User: Which surface of the ABM domain-containing protein from Bacillales is in play for this nanobody?

Target sequence: MIIIHAYLVVDPKHREEFLTLSKSIVEGSQAEEGNITYRLFEESDQPNSFVIVERWKDQAAVDFHNQTAHFLNFVGQVPALVLEPVNAEVYEVVDN

Starting nanobody: EVQLVESGGGLVQAGGSLRLSCVASGIPSGSFSLAWYRQPPGNERDWVATIIGVHPFYADSVKGRFTVSRDNAKNTLYLQMNSLEPEDTATYYCWDSRYNIWGQGTLVTVSS

Here is the predicted structure of the unmutated complex.
């Protein structure tokens, strides 16, 4: 199982555009066969500080996801909406 | 050790062209996201362009003037900058998403 935490610091001027864009990647990712979970969270005391928490069956599922239209659309548009580059932390987890 | 080194910056007149290079070392060639950012004097870093595999993406302010590309055999990211304007004056940085690392930057000055 692969876990990904993607941290985003969204420019307040682009909050609504970001939330609209994020719905597309969330829905598209949740429909992928290899996706276990895909959820967007906002930090309660830091407005516009977000994390996407992703769980994928394996690396092949992640590789497939990275070639999808909803992923490419998100990565192509999101850099204009954030104050810093998206910081992705990737973990490989053994199921128990 | 993972490093990014930018080059190709300099002084150019408005309407001119420059080609920036970013050489990555200690990184396997592949499908990783590489990007160009720029920091105008006294301002924050702004996104310029990203390439994922063969798919380029651009900020609206540079579309049609700048072209991002990569040479996987040389592990090098390029930024071809045409029709340069004074507002393109900035330090240009490359960034690698896998390692979350930055190059040292290369200064581009566009004179009117």

Advisor: A largely nonpolar patch, running from helical residues between Asn66 and Ala80, through the loop residue Pro85, to Asn87 and Ala88 on a strand. The starting nanobody has no reliable placement on the target. All structures here are predicted, and every binding outcome is computed from them rather than measured. Numbering is sequential along each chain, not an antibody scheme, and each variant is compared with the best design so far, the reference.

User: Does the F57L variant retain less affinity than the starting design?

Advisor: Yes, it is predicted to retain less. Leucine replaces an aromatic ring in the binder's CDR2 loop, but neither design docks convincingly, so contacts cannot explain the loss.

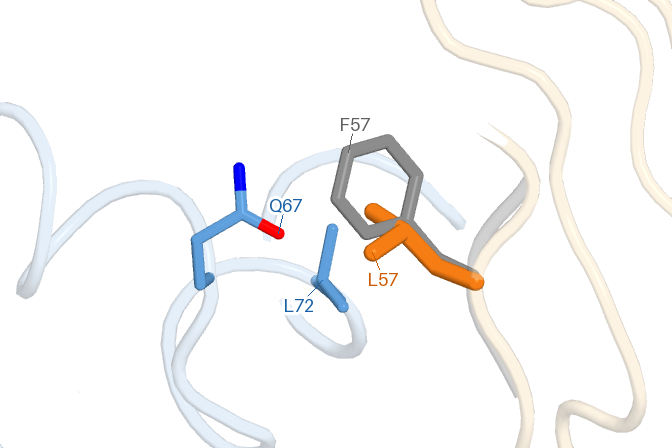
F57L near target Gln67 and Leu72, with the old binder laid onto the new pose, the old side chain gray, the new one orange and target residues blue. Dashes in these pictures mark polar contacts in a single prediction; the discussion ignores those that don't recur across predictions.

User: How does F57I affect recognition of the target?

Advisor: Predicted recognition suffers. Isoleucine is hydrophobic too, but branched where phenylalanine is flat. The placement remains uncertain, leaving no contacts to compare.

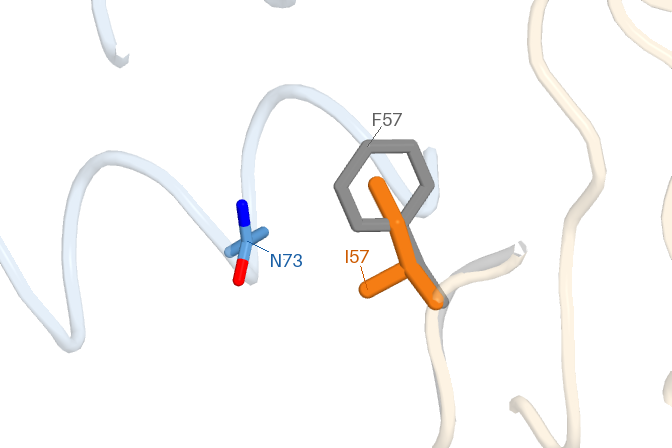
F57I near target Asn73, with the old binder laid onto the new pose.

User: Does F57M improve binding, or is it a liability?

Advisor: It's a predicted liability, again without a dependable pose. Even flexible methionine does not substitute for phenylalanine, which suggests that hydrophobicity alone is insufficient here.

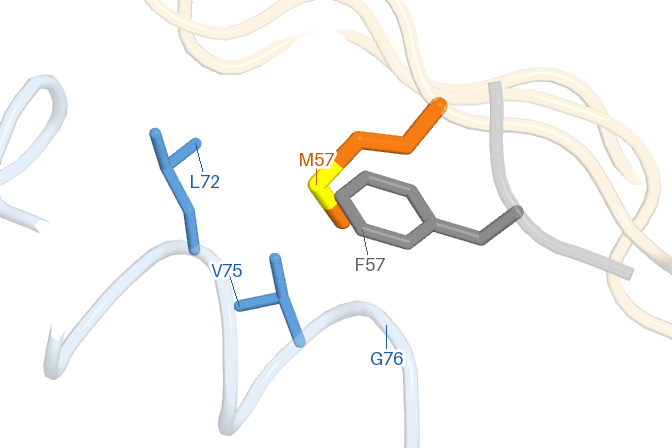
F57M beside target Leu72, Val75 and Gly76.

User: Does T50V improve binding?

Advisor: No, it makes predicted binding worse. Valine exchanges the hydroxyl of CDR2's Thr50 for a methyl group. With neither design reliably placed, the cause is unclear, and the starting design remains the reference.

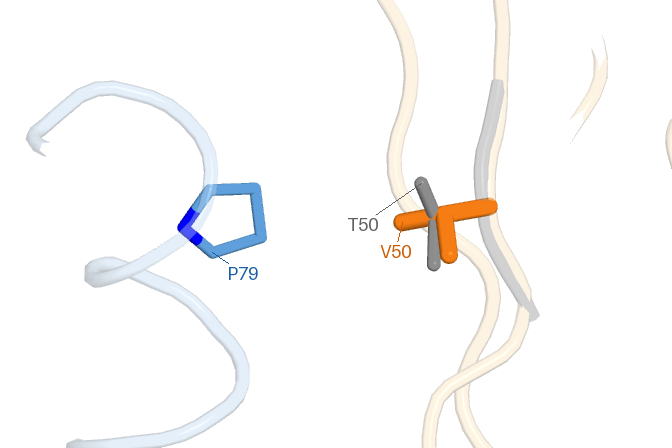
T50V near target Pro79, with the old binder laid onto the new pose.

User: Does the I52F variant retain less affinity than the reference?

Advisor: No, it is predicted to hold far more. The nanobody now takes a well-defined pose, with Phe52 in CDR2 resting against the target's helical Asn66 and Phe71. The ring plausibly offers a broader packing face than isoleucine, well suited to an aromatic neighbour. I52F is carried forward.

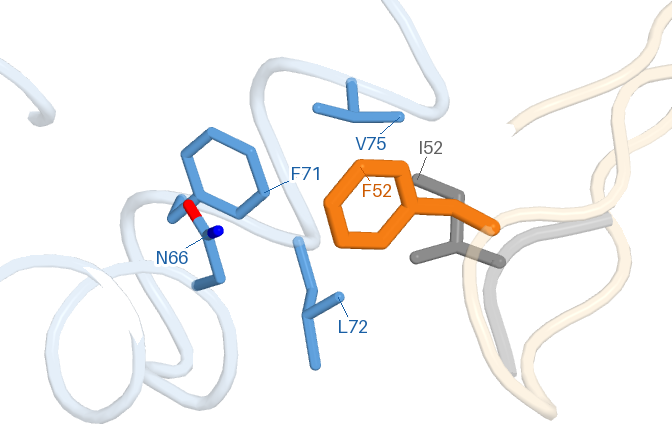
I52F beside target Asn66, Phe71, Leu72 and Val75.

User: What does F57T do to recognition?

Advisor: Recognition suffers greatly in the prediction. In the new reference, the binder's Phe57 lies across target Leu72, Val75 and Gly76; with threonine, the defined pose disappears. Glycine leaves an open spot on the helix, which a ring can probably cover better than a short, polar side chain.

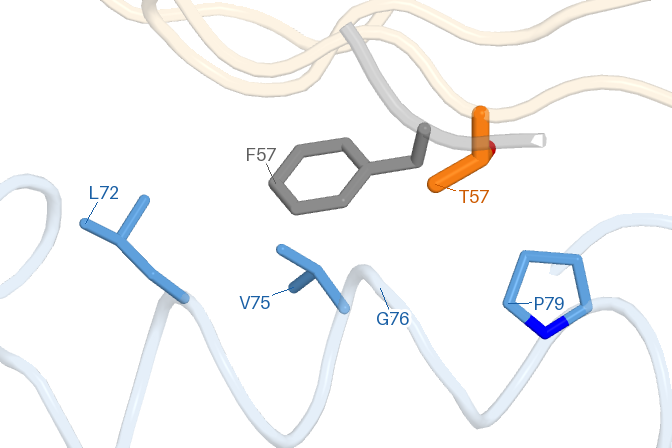
F57T beside target Leu72, Val75, Gly76 and Pro79.

User: Is F32L an improvement or a liability?

Advisor: It improves predicted binding. Phe32 in CDR1 has no consistent target contact, whereas Leu32 grazes target Asn66, and the binder's Phe52 gains packing against target Val75. The smaller side chain may help indirectly, by letting CDR2 settle against the helix. F32L joins the reference.

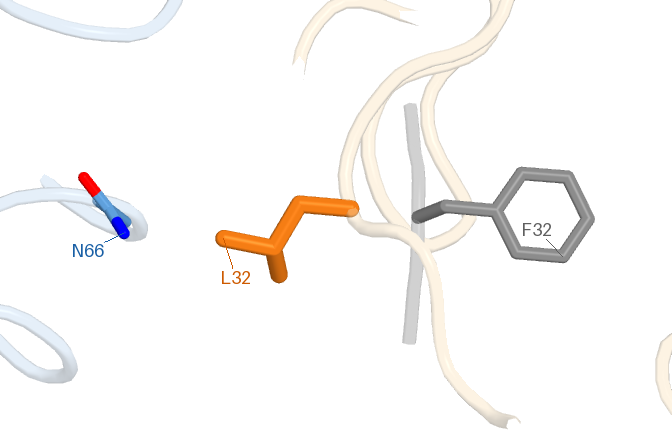
F32L beside target Asn66.

User: Does S33L improve binding to the target?

Advisor: Yes, modelled binding improves. Ser33, also in CDR1, makes no lasting contact, while leucine just reaches target Val75. The binder's Phe52 also picks up target Leu72. A larger nonpolar side chain seems to suit this hydrophobic stretch, though the benefit may come partly through Phe52. S33L is kept.

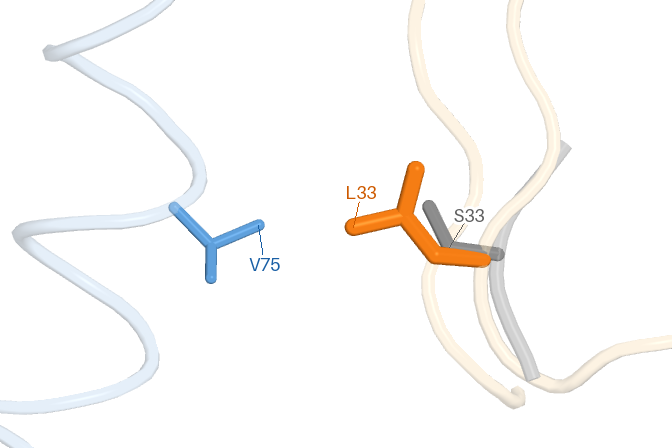
S33L beside target Val75.

User: Does the W95L variant retain less affinity than the reference?

Advisor: Yes, its computed affinity is far lower. Trp95 in CDR3 sits against the target's loop residue Pro85, and so does leucine, so the contact partner alone does not explain the drop. Proline often stacks favorably on aromatic rings, and leucine may be a poor substitute for that broad face. Trp95 stays.

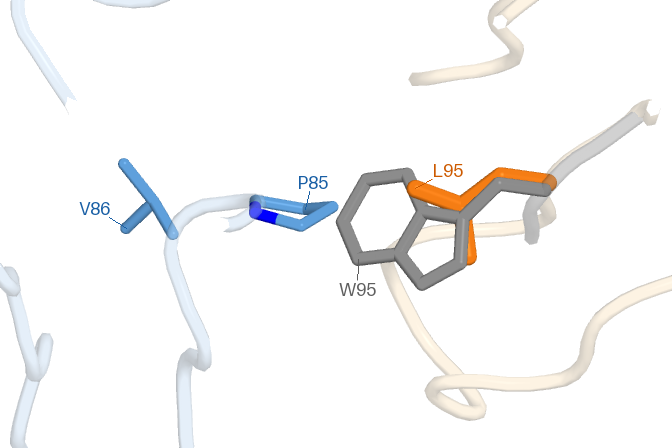
W95L beside target Pro85 and Val86.

User: Can you explain the effect of N100K on recognition?

Advisor: Recognition is predicted to improve. Asn100 in CDR3 only brushes target Asn87, whereas lysine packs against it and forms a hydrogen bond to the backbone of target Ala88. Its length probably lets it lie along the strand and bring its amino group to a backbone carbonyl. N100K enters the reference.

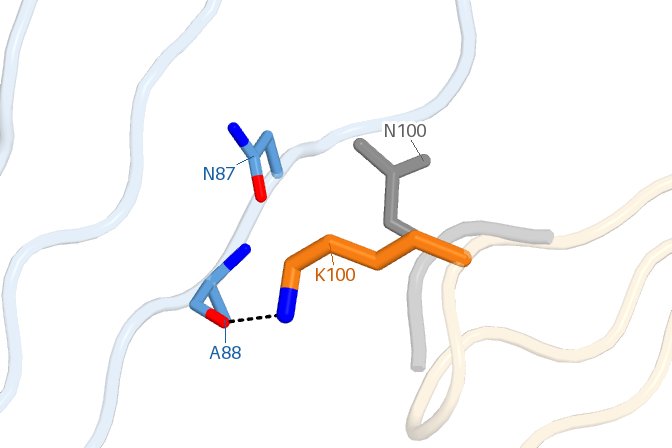
N100K beside target Asn87 and Ala88.

User: Does H55R help binding, or is it a liability?

Advisor: It's a liability in the prediction. His55 in CDR2 rests on target Leu72. Arginine keeps that contact and adds a hydrogen bond to target Gln67, so the contacts do not account for the loss. The compact histidine ring may simply fit better, and an extra hydrogen bond does not guarantee a gain.

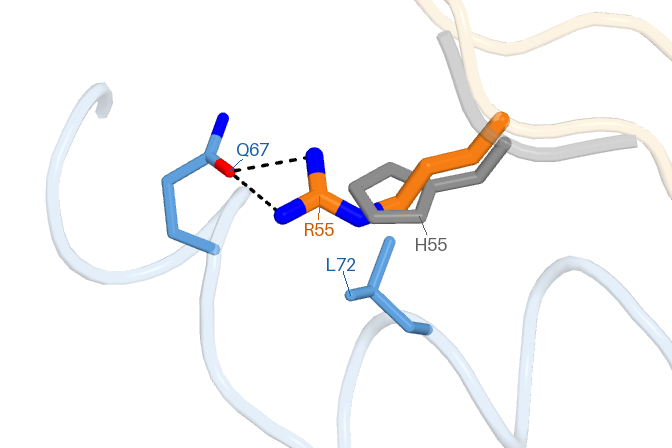
H55R beside target Gln67 and Leu72.

User: Does T50L improve binding?

Advisor: No, it is predicted to be roughly neutral. The binder's Thr50 lightly contacts target Val75 and Pro79. Leucine sits more firmly on Pro79, but the binder's Phe52 loses its packing with target Leu72. The gain and loss may cancel, and the reference keeps threonine.

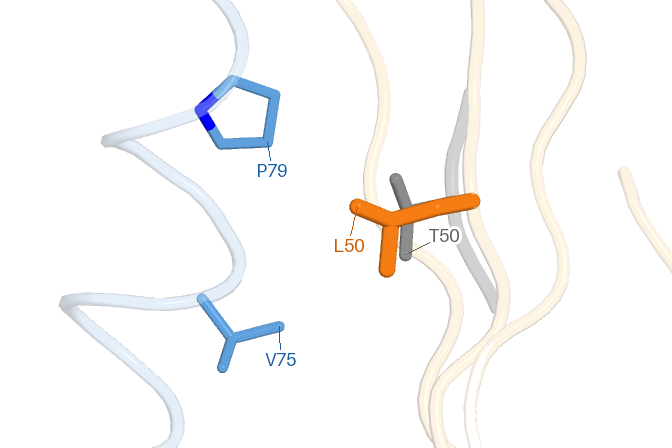
T50L beside target Val75 and Pro79.

User: Does the F52K variant hold less affinity than the reference?

Advisor: Yes, far less is expected. The binder's Phe52 nestles among target Asn66, Phe71, Leu72 and Val75, and with lysine there is no longer a trustworthy pose. Losing the ring and bringing a charge into mostly nonpolar surroundings probably both hurt.

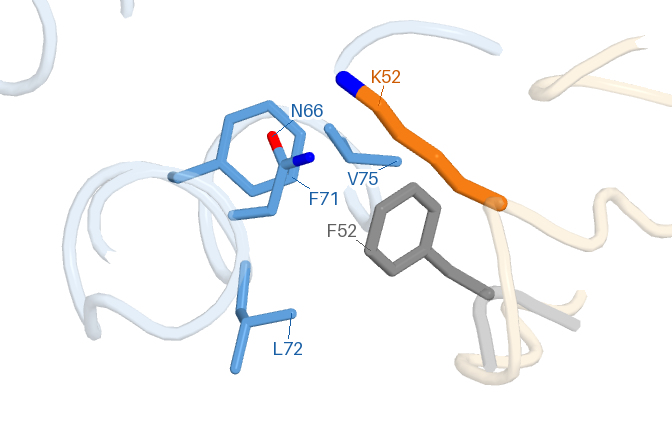
F52K beside target Asn66, Phe71, Leu72 and Val75.

User: I wonder how H55L affects recognition.

Advisor: Modelled recognition suffers. Both histidine and leucine lean on target Leu72, so the contacts offer no clear cause. Since arginine also falls short, histidine's flat shape may matter more than added reach or hydrophobicity. His55 stays.

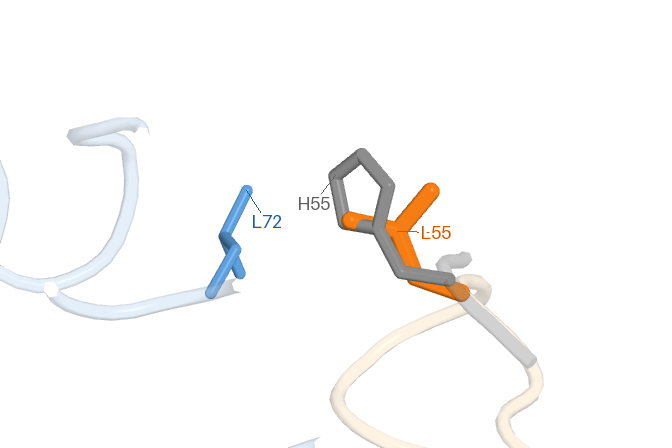
H55L beside target Leu72.

User: Does F57S improve binding, or does it hurt?

Advisor: It hurts predicted binding severely. The binder gives up the ring covering target Leu72, Val75 and Gly76, and its placement becomes uncertain. Like threonine, serine is probably too small and polar to span that surface.

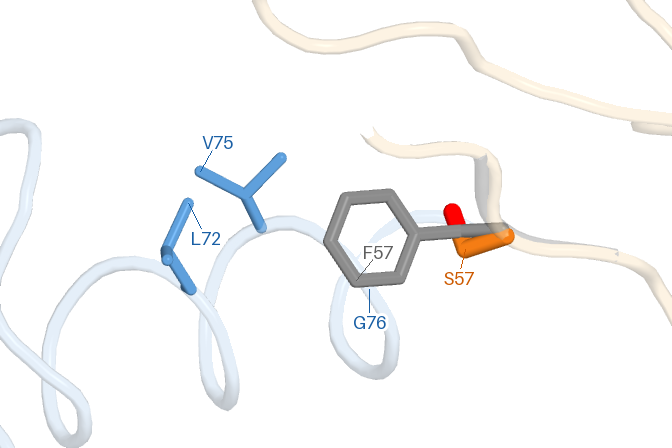
F57S near target Leu72, Val75 and Gly76, with the variant laid onto the earlier design's pose.

User: Does F52W improve binding to the target?

Advisor: No, it makes predicted binding far worse. Tryptophan keeps target Phe71 and Val75 but trades Asn66 and Leu72 for Val86, and the pose shifts. The binder's Leu32 gains packing on target Val90, while its framework Trp47 loses target Ala80 and its Lys100 loses the hydrogen bond to target Ala88. The larger ring appears not to fit where phenylalanine does, with costs across the interface.

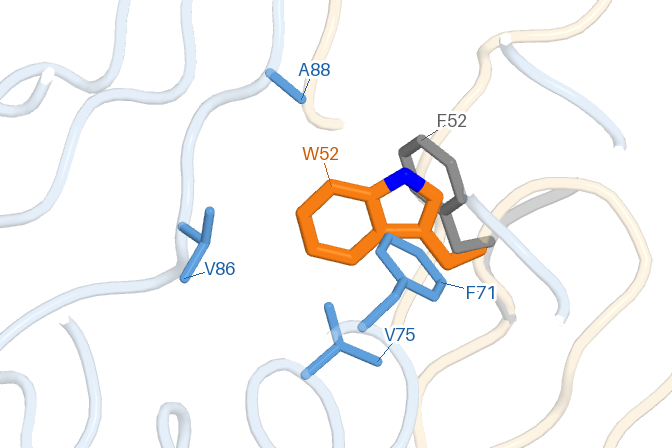
F52W near target Phe71, Val75, Val86 and Ala88, with the old binder laid onto the new pose.

User: Made on the current reference, does F57I leave less affinity?

Advisor: Yes, predicted affinity falls sharply. Where phenylalanine spans target Leu72, Val75 and Gly76, isoleucine leaves the binder without a settled pose. Its branched shape presumably cannot lie as flat on the helix, and the gains elsewhere do not compensate.

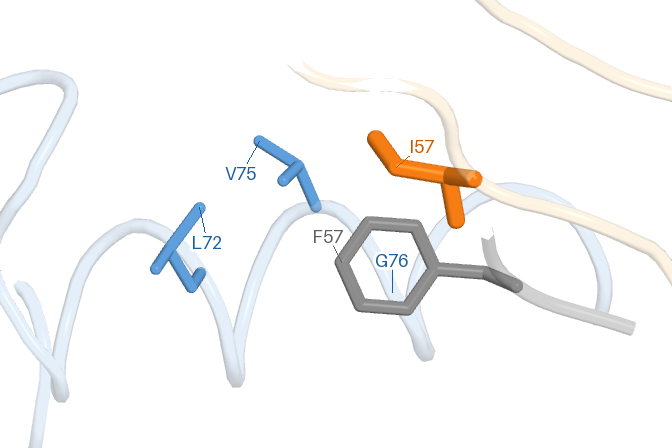
F57I beside target Leu72, Val75 and Gly76.

User: How does F57L affect recognition on this same reference?

Advisor: Predicted recognition suffers greatly. The ring's packing on target Leu72, Val75 and Gly76 gives way to an uncertain placement. Leucine branches farther from the backbone than isoleucine and still falls short, pointing again to a need for the ring.

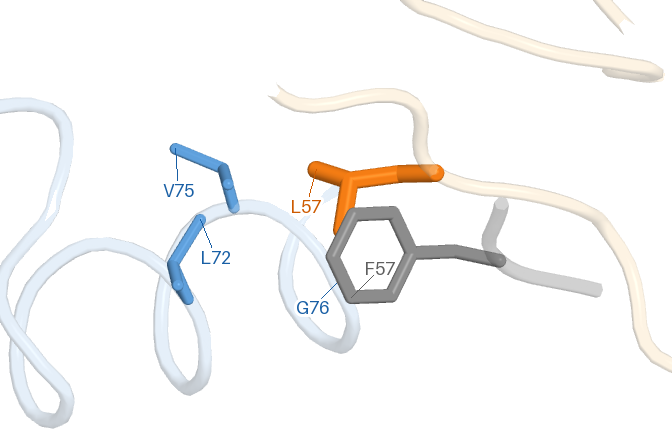
F57L beside target Leu72, Val75 and Gly76.

User: Which design comes out best overall?

Advisor: The one carrying F32L, S33L, I52F and N100K. It is predicted to bind far better than the start, with a confidently modelled interface.

Its sequence: EVQLVESGGGLVQAGGSLRLSCVASGIPSGSLLLAWYRQPPGNERDWVATIFGVHPFYADSVKGRFTVSRDNAKNTLYLQMNSLEPEDTATYYCWDSRYKIWGQGTLVTVSS

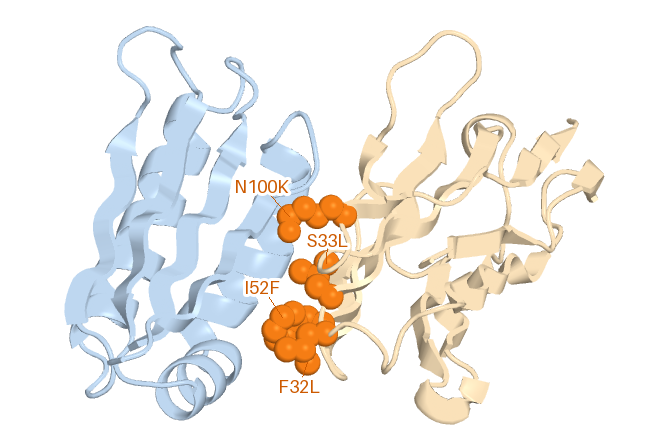
The whole final complex, with the target pale blue, the binder pale orange and side chains that differ from the start shown as orange spheres.

User: What does this target want from a binder?

Advisor: On the target's helical surface, the predictions favor rings of the appropriate size from CDR2: Phe52 against Asn66, Phe71, Leu72 and Val75, Phe57 across Leu72, Val75 and Gly76, and His55 on Leu72. Leucines at binder positions 32 and 33 seem to support that packing.

Around target Pro85, they favor the binder's broad Trp95, accompanied by framework Tyr37 and Trp102, while framework Trp47 covers target Pro79 and Ala80. No variant tests those framework residues. At the strand, they favor a long hydrogen-bond donor, the binder's Lys100, reaching the backbone of target Ala88.

In the binder, the predictions argue against aliphatic or small polar residues at 57, against isoleucine, lysine or the bulkier tryptophan at 52, against arginine or leucine at 55, and against leucine at 95. At 50, leucine brings no computed gain and valine is unfavorable in the starting design, so threonine can stay.